Side-chain preferences of a minibinder against a ChsH2 zinc ribbon protein

A phenylalanine on a strand, flanked by an aspartate and a methionine-rich loop, marks this site on the target, a bacterial ChsH2 rubredoxin-like zinc ribbon domain-containing protein. All structures and binding effects described here were computed rather than measured.

Target sequence: MEKIVKRYYDALDEGQLLGRQCSGCGAVEFPPVLTCNACGELHDMNWIEISGKGRMVDFFLPGMMTHQPVNDDLKPYAYGSVEIAEGAYFNCIIKGVRKKNRDFMEAHLPDVPVHAVIVPRDGYKMVVFAVDEDFLGKAP

Starting 70-residue minibinder: QSAAEKLLDVIENGGSPQKQYEVANALMNEVPATHKSQMLYLRILQAFEEGDKKKAKKYADKLIEIFENQ

Predicted complex (target, then binder):
């Protein structure tokens, strides 16, 4: 059996986003998982490519209780939830949301357009999302 | 006193940062770890840091609802 975690991170190294889709109910999982969380059955999960398109459905600006020091190099950022075009939810760092545009972004939830960006970490790659540039240009 | 009741008491009456973390984490440990519950948990912690009782209660009520409906 191919290791799910290894394949996911190997694909990120090559600039590709992989998820898995339940053969039984069609639900998409991103990040990929062994078993379907939607139906809870042990159906086969098929590898699929994720487009990287999505919408930010919620966010907050991290503070002392909620920030992760290992991500200080990525500041400024929000932490939020993205619905990807394939129908899954992904909690992640979101680039482009700042204190000065917070009210604007909040007013447009859950329809803030975002896209995936693959960023380097120490010895691996990670997926973050960024507010689409044309939408960001509308913010004050 | 349940985890939910402890959390609501700290929201209403206040508590140290350590106590705030403890009561939020205790409730989070009693619910499935989904994208929704994880976001609610972090939102409660952020509301505690901001001193925003209204937001803390809003998010706590939602996390409690998940617990009660499982």
């Amino acid at each position: 059996m191919e290791k799910i975690v290894k394949r996911y991170y190997d694909a990120l190294d090559e600039g590709q986003l992989l998820g898995r889709q339940c053969s039984g109910c069609g639900a998409v999982e991103f990040p990929p998982v062994l078993t379907c969380n939607a139906c809870g059955e042990l159906h086969d999960m098929n590898w699929i490519e994720i487009s990287g398109k999505g919408r930010m459905v919620d966010f907050f600006l991290p503070g002392m209780m909620t920030h992760q020091p290992v991500n200080d190099d990525l500041k400024p950022y929000a932490y939020g939830s993205v619905e990807i075009a394939e129908g899954a939810y992904f909690n992640c760092i979101i680039k482009g949301v700042r204190k000065k545009n917070r009210d604007f972004m909040e007013a447009h939830l859950p329809d803030v357009p975002v896209h995936a960006v693959i960023v380097p970490r120490d010895g691996y790659k990670m997926v973050v999302f960024a507010v689409d540039e044309d939408f960001l240009g509308k913010a004050p | 006193q349940s985890a939910a009741e402890k959390l609501l008491d700290v929201i209403e009456n206040g508590g140290s940062p350590q106590k705030q973390y403890e009561v939020a984490n205790a409730l989070m440990n009693e619910v499935p770890a989904t994208h929704k519950s994880q976001m609610l948990y972090l939102r409660i912690l952020q509301a505690f840091e901001e001193g925003d009782k209204k937001k803390a209660k809003k998010y706590a009520d939602k996390l409690i609802e998940i617990f009660e409906n499982q």

In the starting model, the binder's third helix lay across that phenylalanine, Phe60, reaching from target Tyr89 and Asn91 to the loop carrying Gly63, Met64 and Met65. Each design added one mutation to the current lead, meaning the best binder so far, and was compared with it.

Owing to glycine in place of Gln46, on helix 3, the predicted complex weakened. The glutamine had rested on target Phe60 and hydrogen-bonded to Thr66 and the backbone of Leu61 and Gly63. No reliable pose emerged with glycine, which has no side chain to make those bonds.

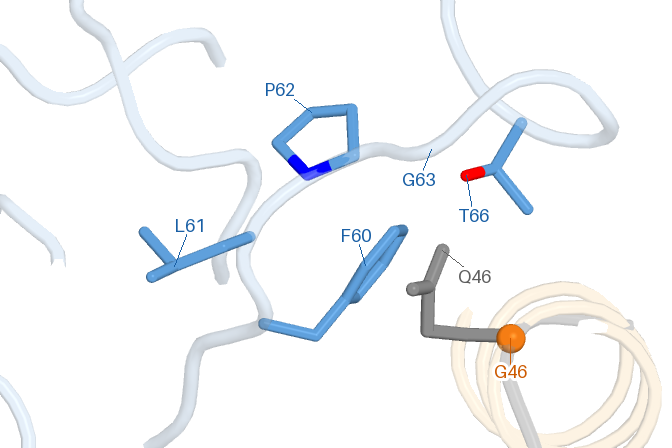
Glycine in place of Gln46, laid onto the earlier pose near target Phe60, Leu61, Gly63 and Thr66, with the old residue gray, the new one orange and the target's residues blue. Throughout, dashed lines are the polar contacts of just the one model drawn; some don't hold up in repeat predictions, and the text doesn't count them.

The binder bearing isoleucine in place of Gln20 was predicted to stick far better than the current lead. On helix 2, the glutamine had only grazed target Met65. Isoleucine packed against it, as binder Pro17 and Tyr21 now did, and Tyr21 also bonded to its backbone. A greasier surround probably suited the nonpolar methionine, and this design became the current lead.

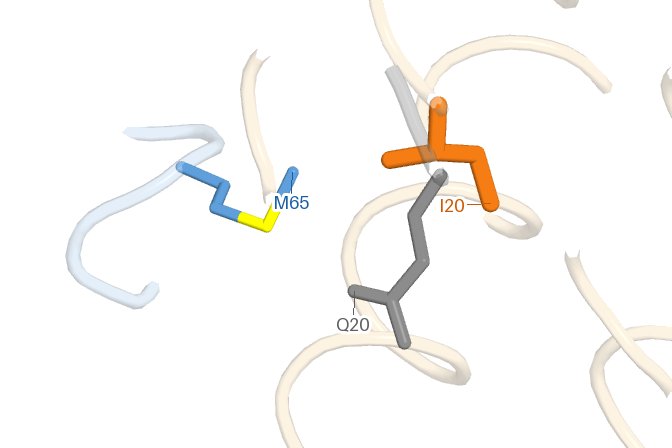
Isoleucine in place of Gln20, beside target Met65.

In silico, affinity with leucine in place of Tyr21 was on par with the current lead. Leucine kept this helix 2 position against target Met65 but gave up the hydrogen bond to its backbone, apparently at little net cost. The mutation was not kept.

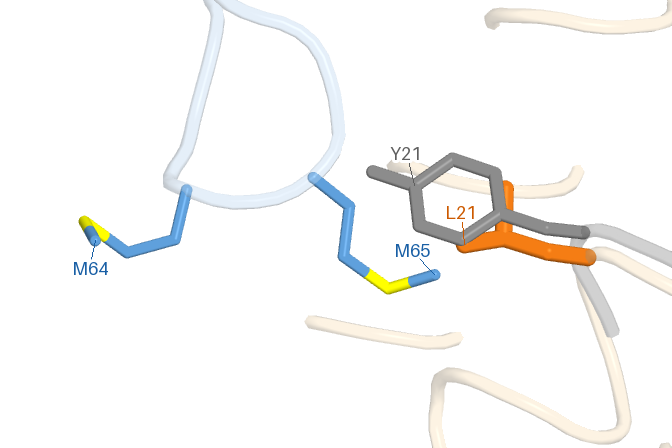
Leucine in place of Tyr21, near target Met64 and Met65.

Modeling suggested that, with methionine in place of Phe48, the binder retained its affinity. The ring on helix 3 had leaned on target Met65, while methionine found no lasting contact, so that packing seemed dispensable. Phe48 stayed.

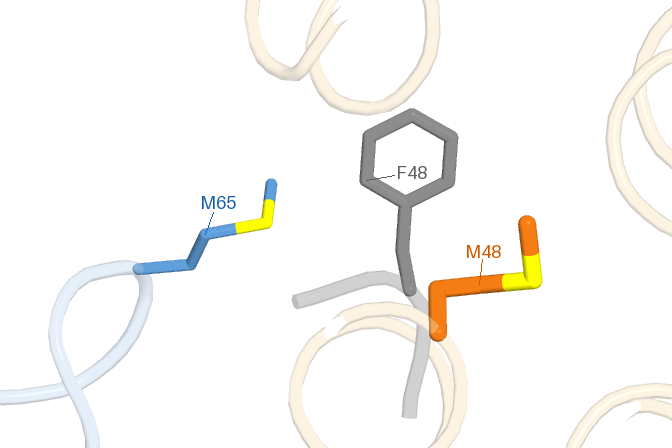
Methionine in place of Phe48, near target Met65.

The variant with phenylalanine in place of Pro17, on helix 2, was computed to bind about as well. The binder took a different pose, trading the proline's contact with target Met65 for ring contacts with Thr66, Gln68 and Tyr79. The current lead was unchanged.

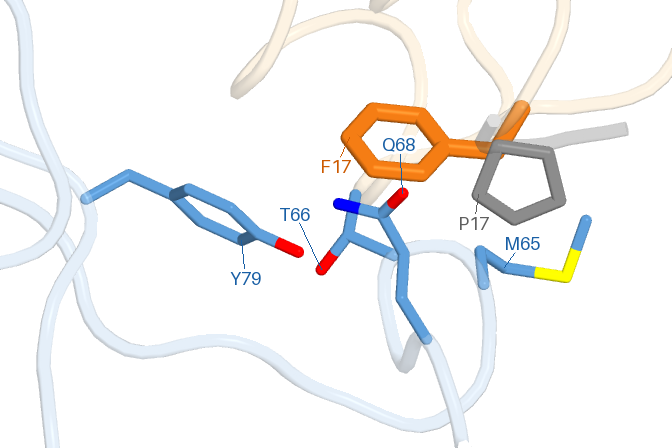
Phenylalanine in place of Pro17, with the old binder laid onto the new pose near target Met65, Thr66, Gln68 and Tyr79.

Owing to glycine in place of Leu42, on helix 3, the modeled complex strengthened. Leucine had covered target Phe60 and Tyr79, whereas glycine hardly reached Phe60. Elsewhere, binder Gln38 gained a hydrogen bond to target Asn91, and binder Arg43 a salt bridge to target Glu106. Binder Met39 exchanged target Tyr79 and Asn91 for Ser81, while binder Tyr21 lost its bond to the target's Met65 backbone. Removing bulk may have let the helix settle more favorably, despite glycine's usual cost to helices. This design became the current lead.

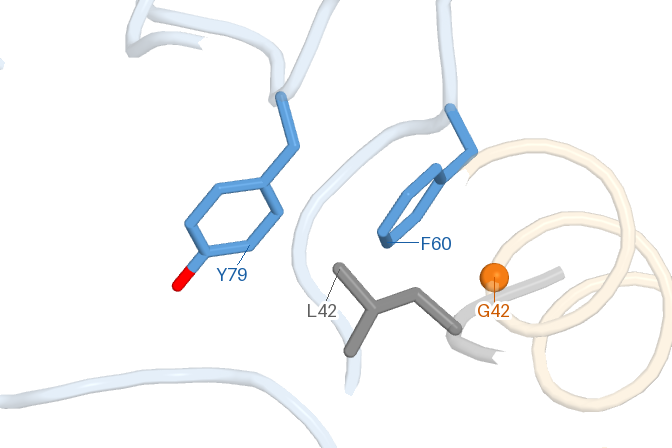
Glycine in place of Leu42, near target Phe60 and Tyr79.

The binder bearing histidine in place of Glu49 was expected to stick far worse. From helix 3, the glutamate had nestled against target Gly63 and Met64 and hydrogen-bonded to the Met64 backbone. The variant could not be placed with confidence, perhaps because a mostly neutral ring poorly replaces a carboxylate there.

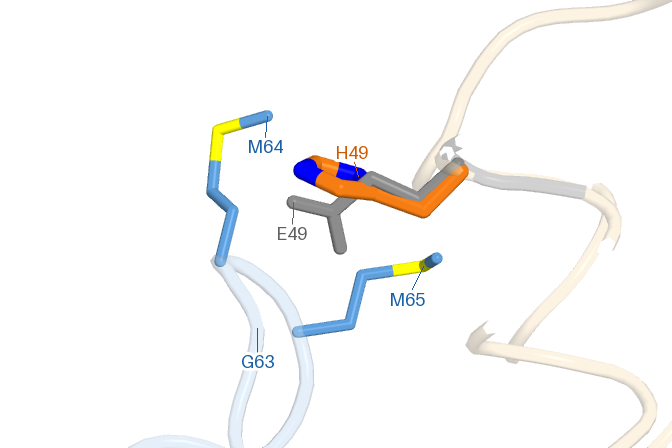
Histidine in place of Glu49, laid onto the earlier pose near target Gly63, Met64 and Met65.

Computed affinity with proline in place of His35 matched the current lead's, roughly speaking. Both residues lay against target Tyr89 and bonded to Asn91 through their own backbone. The position sits early in helix 3, where a helix most easily tolerates proline. His35 was retained.

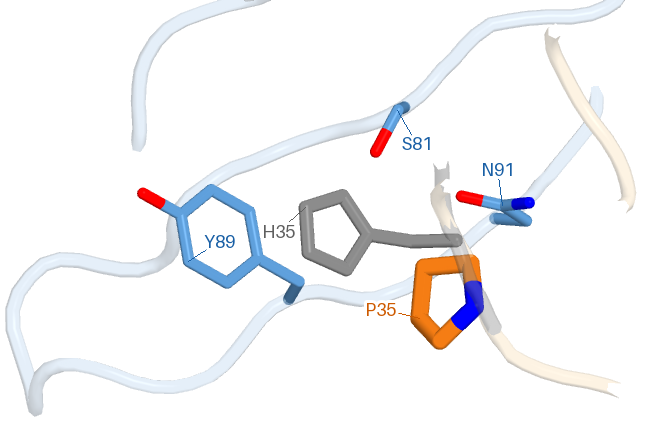
Proline in place of His35, near target Ser81, Tyr89 and Asn91.

Modeling suggested that, with glutamine in place of Glu49, the binder lost much of its affinity. The hold on target Gly63 and Met64 gave way to an uncertain pose. Glutamine has nearly glutamate's shape, which pointed to the negative charge as the missing ingredient.

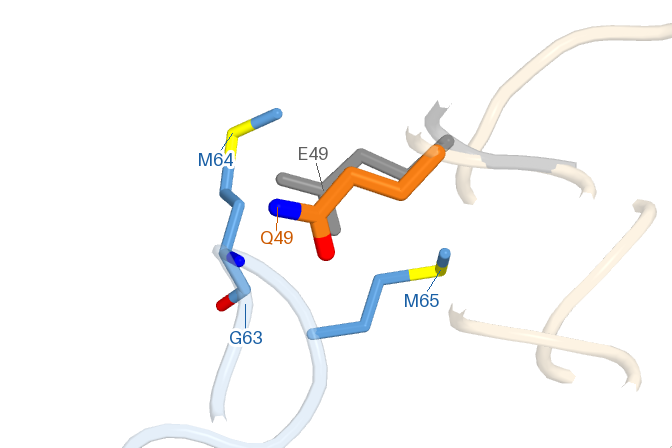
Glutamine in place of Glu49, laid onto the earlier pose near target Gly63, Met64 and Met65.

The variant with tyrosine in place of Met39 was predicted to bind far worse. This helix 3 methionine had fitted against the target's strands at Asp58, Phe60, Gly80 and Ser81. Tyrosine yielded no dependable pose, and its rigid ring was probably too bulky for that spot.

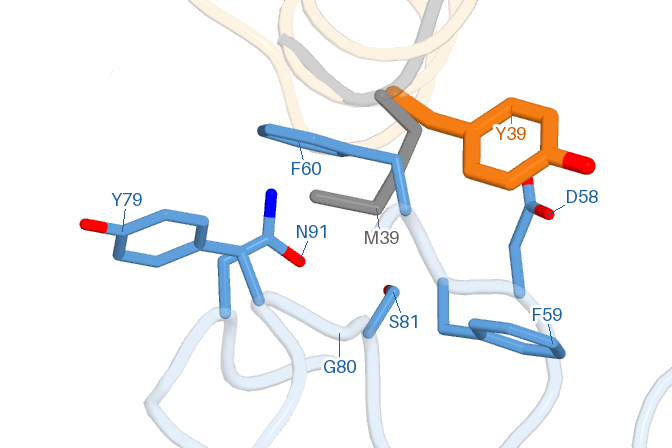
Tyrosine in place of Met39, laid onto the earlier pose near target Asp58, Phe60, Gly80 and Ser81.

With leucine in place of Tyr21, now tried alongside Gly42, the predicted complex strengthened. In this background the tyrosine only brushed target Met65. Leucine packed against it, and binder Leu45 gained contact with target Thr66. The same mutation had been neutral earlier, possibly because tyrosine then had packing and a hydrogen bond to lose. This design became the current lead.

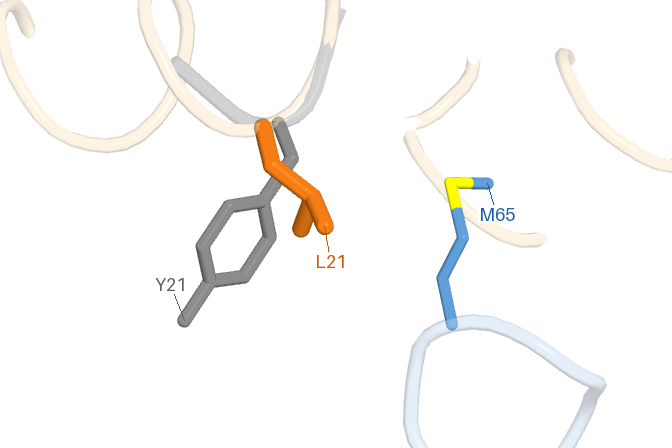
Leucine in place of Tyr21, beside target Met65.

The binder bearing lysine in place of His35 was modeled as sticking far worse. Histidine had met target Tyr89 and Asn91, but lysine left the pose unresolved. Since proline had been tolerated, the likely problem was a long, charged chain where a compact ring had sat.

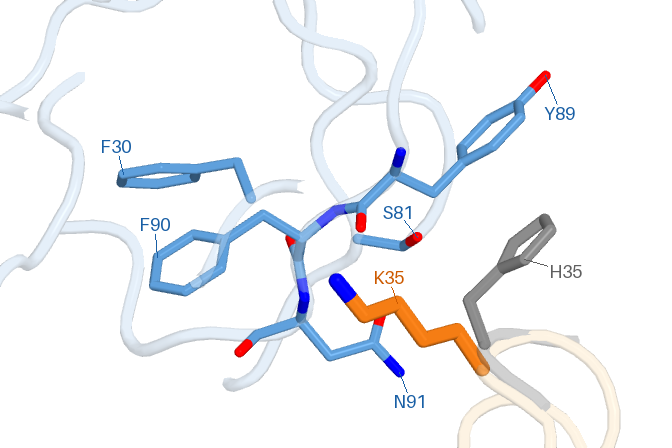
Lysine in place of His35, laid onto the earlier pose near target Tyr89, Phe90 and Asn91.

In silico, affinity declined with valine in place of Met39. Valine still touched target Asp58 and Gly80 and picked up Phe59, but lost Phe60 and Ser81. Being nonpolar seemed insufficient without methionine's reach.

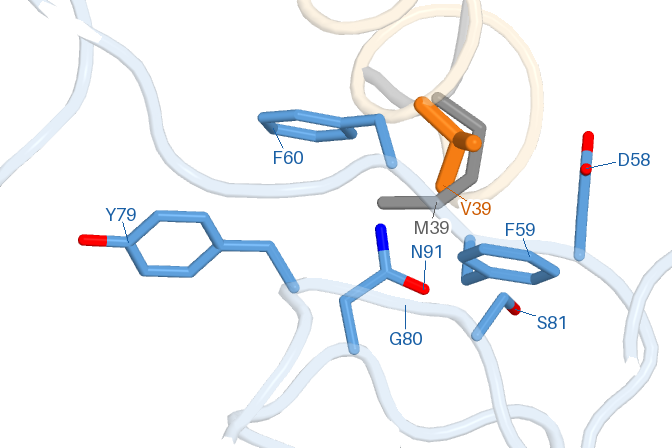
Valine in place of Met39, near target Asp58, Phe59, Phe60, Gly80 and Ser81.

Modeling suggested a large loss of affinity with phenylalanine in place of Arg43. This helix 3 arginine had formed salt bridges with target Asp58 and Glu106 and a hydrogen bond to the Phe59 backbone. Phenylalanine can supply none of these, and no convincing pose was found.

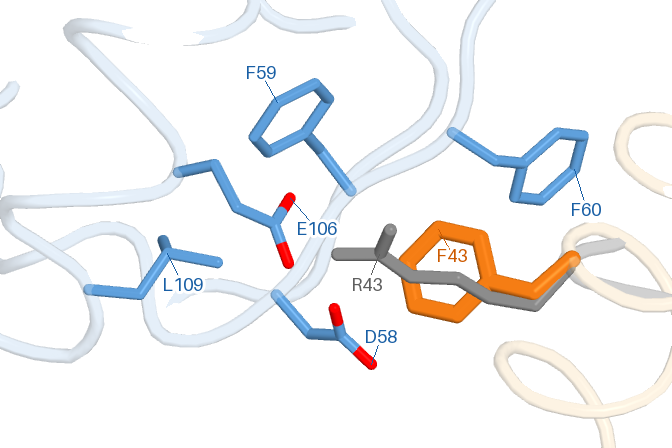
Phenylalanine in place of Arg43, laid onto the earlier pose near target Asp58, Phe59 and Glu106.

The variant with arginine in place of Met39 was computed to bind far worse. It had no trustworthy pose. Even with target Asp58 nearby, burying a charge where methionine had met Phe60 and Gly80 was probably too costly.

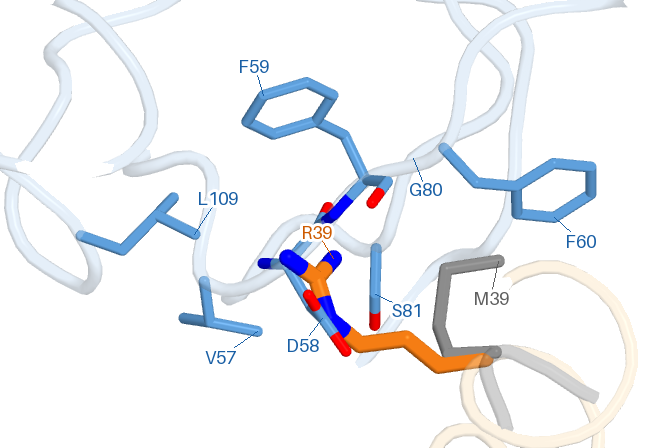
Arginine in place of Met39, laid onto the earlier pose near target Asp58, Phe60, Gly80 and Ser81.

Owing to methionine in place of Arg43, the modeled complex weakened greatly. The pose shifted, and methionine lay against target Asp58 and Phe60 without the salt bridges or the backbone bond. Together with the phenylalanine result, this suggested that packing could not replace arginine's polar contacts.

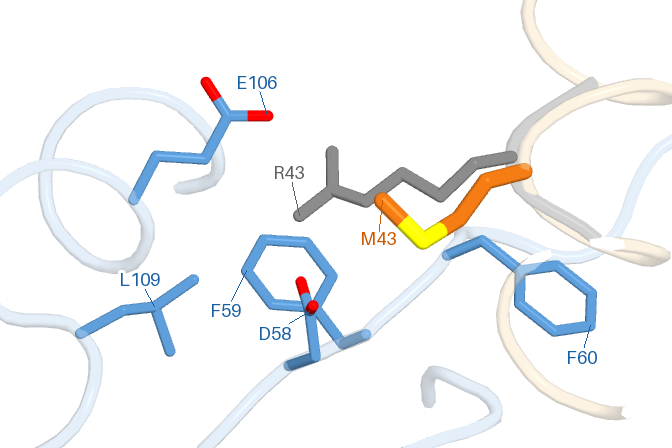
Methionine in place of Arg43, near target Asp58, Phe59, Phe60 and Glu106.

The binder bearing phenylalanine in place of Glu49 was predicted to stick far worse. Its placement was uncertain, and the ring offered nothing to take over the hydrogen bond to the target's Met64 backbone.

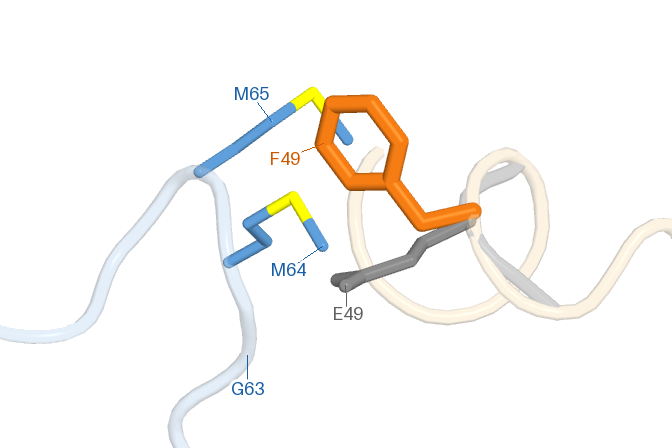
Phenylalanine in place of Glu49, laid onto the earlier pose near target Gly63, Met64 and Met65.

In silico, affinity with aspartate in place of Glu49 was on par with the current lead. The shorter acid preserved both the packing on target Gly63 and Met64 and the backbone bond, so the carboxylate appeared to matter more than chain length. Glu49 stayed.

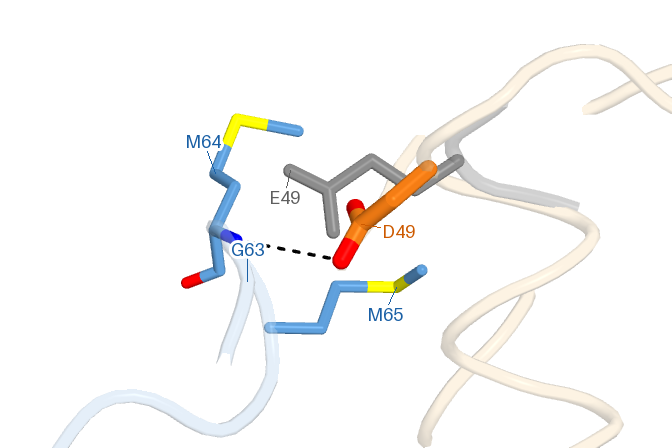
Aspartate in place of Glu49, near target Gly63, Met64 and Met65.

The best design overall carried isoleucine in place of Gln20, leucine in place of Tyr21 and glycine in place of Leu42. It was predicted to bind far better than the start, with a confidently modeled interface.

Final sequence: QSAAEKLLDVIENGGSPQKILEVANALMNEVPATHKSQMLYGRILQAFEEGDKKKAKKYADKLIEIFENQ

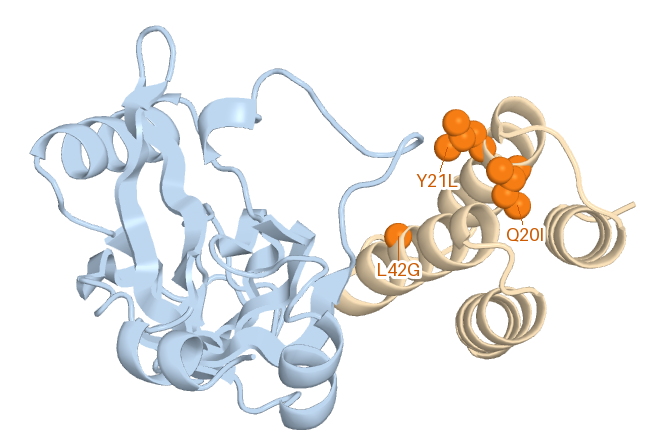
The whole final complex, with the target pale blue, the binder pale orange and the mutations at binder positions 20, 21 and 42 as orange spheres.

The predictions favored a binder that surrounded target Met65 with nonpolar side chains, notably Ile20 and Leu21, while helix 3 supplied the specific anchors. These were a compact ring at 35 against target Tyr89, a slender methionine at 39 over target Gly80, an arginine at 43 for target Asp58 and Glu106, a glutamine at 46 for target Phe60 and the Leu61 backbone, and either acid at 49 for the target's Met64 backbone. Binder Gln38 and Glu50 also paired with target Asn91 and Arg102, respectively, though neither was varied. At 42, glycine was preferred to leucine. The changes to avoid, by these predictions, were lysine at 35, an aromatic, charged or short side chain at 39, a nonpolar one at 43, glycine at 46 and loss of the carboxylate at 49.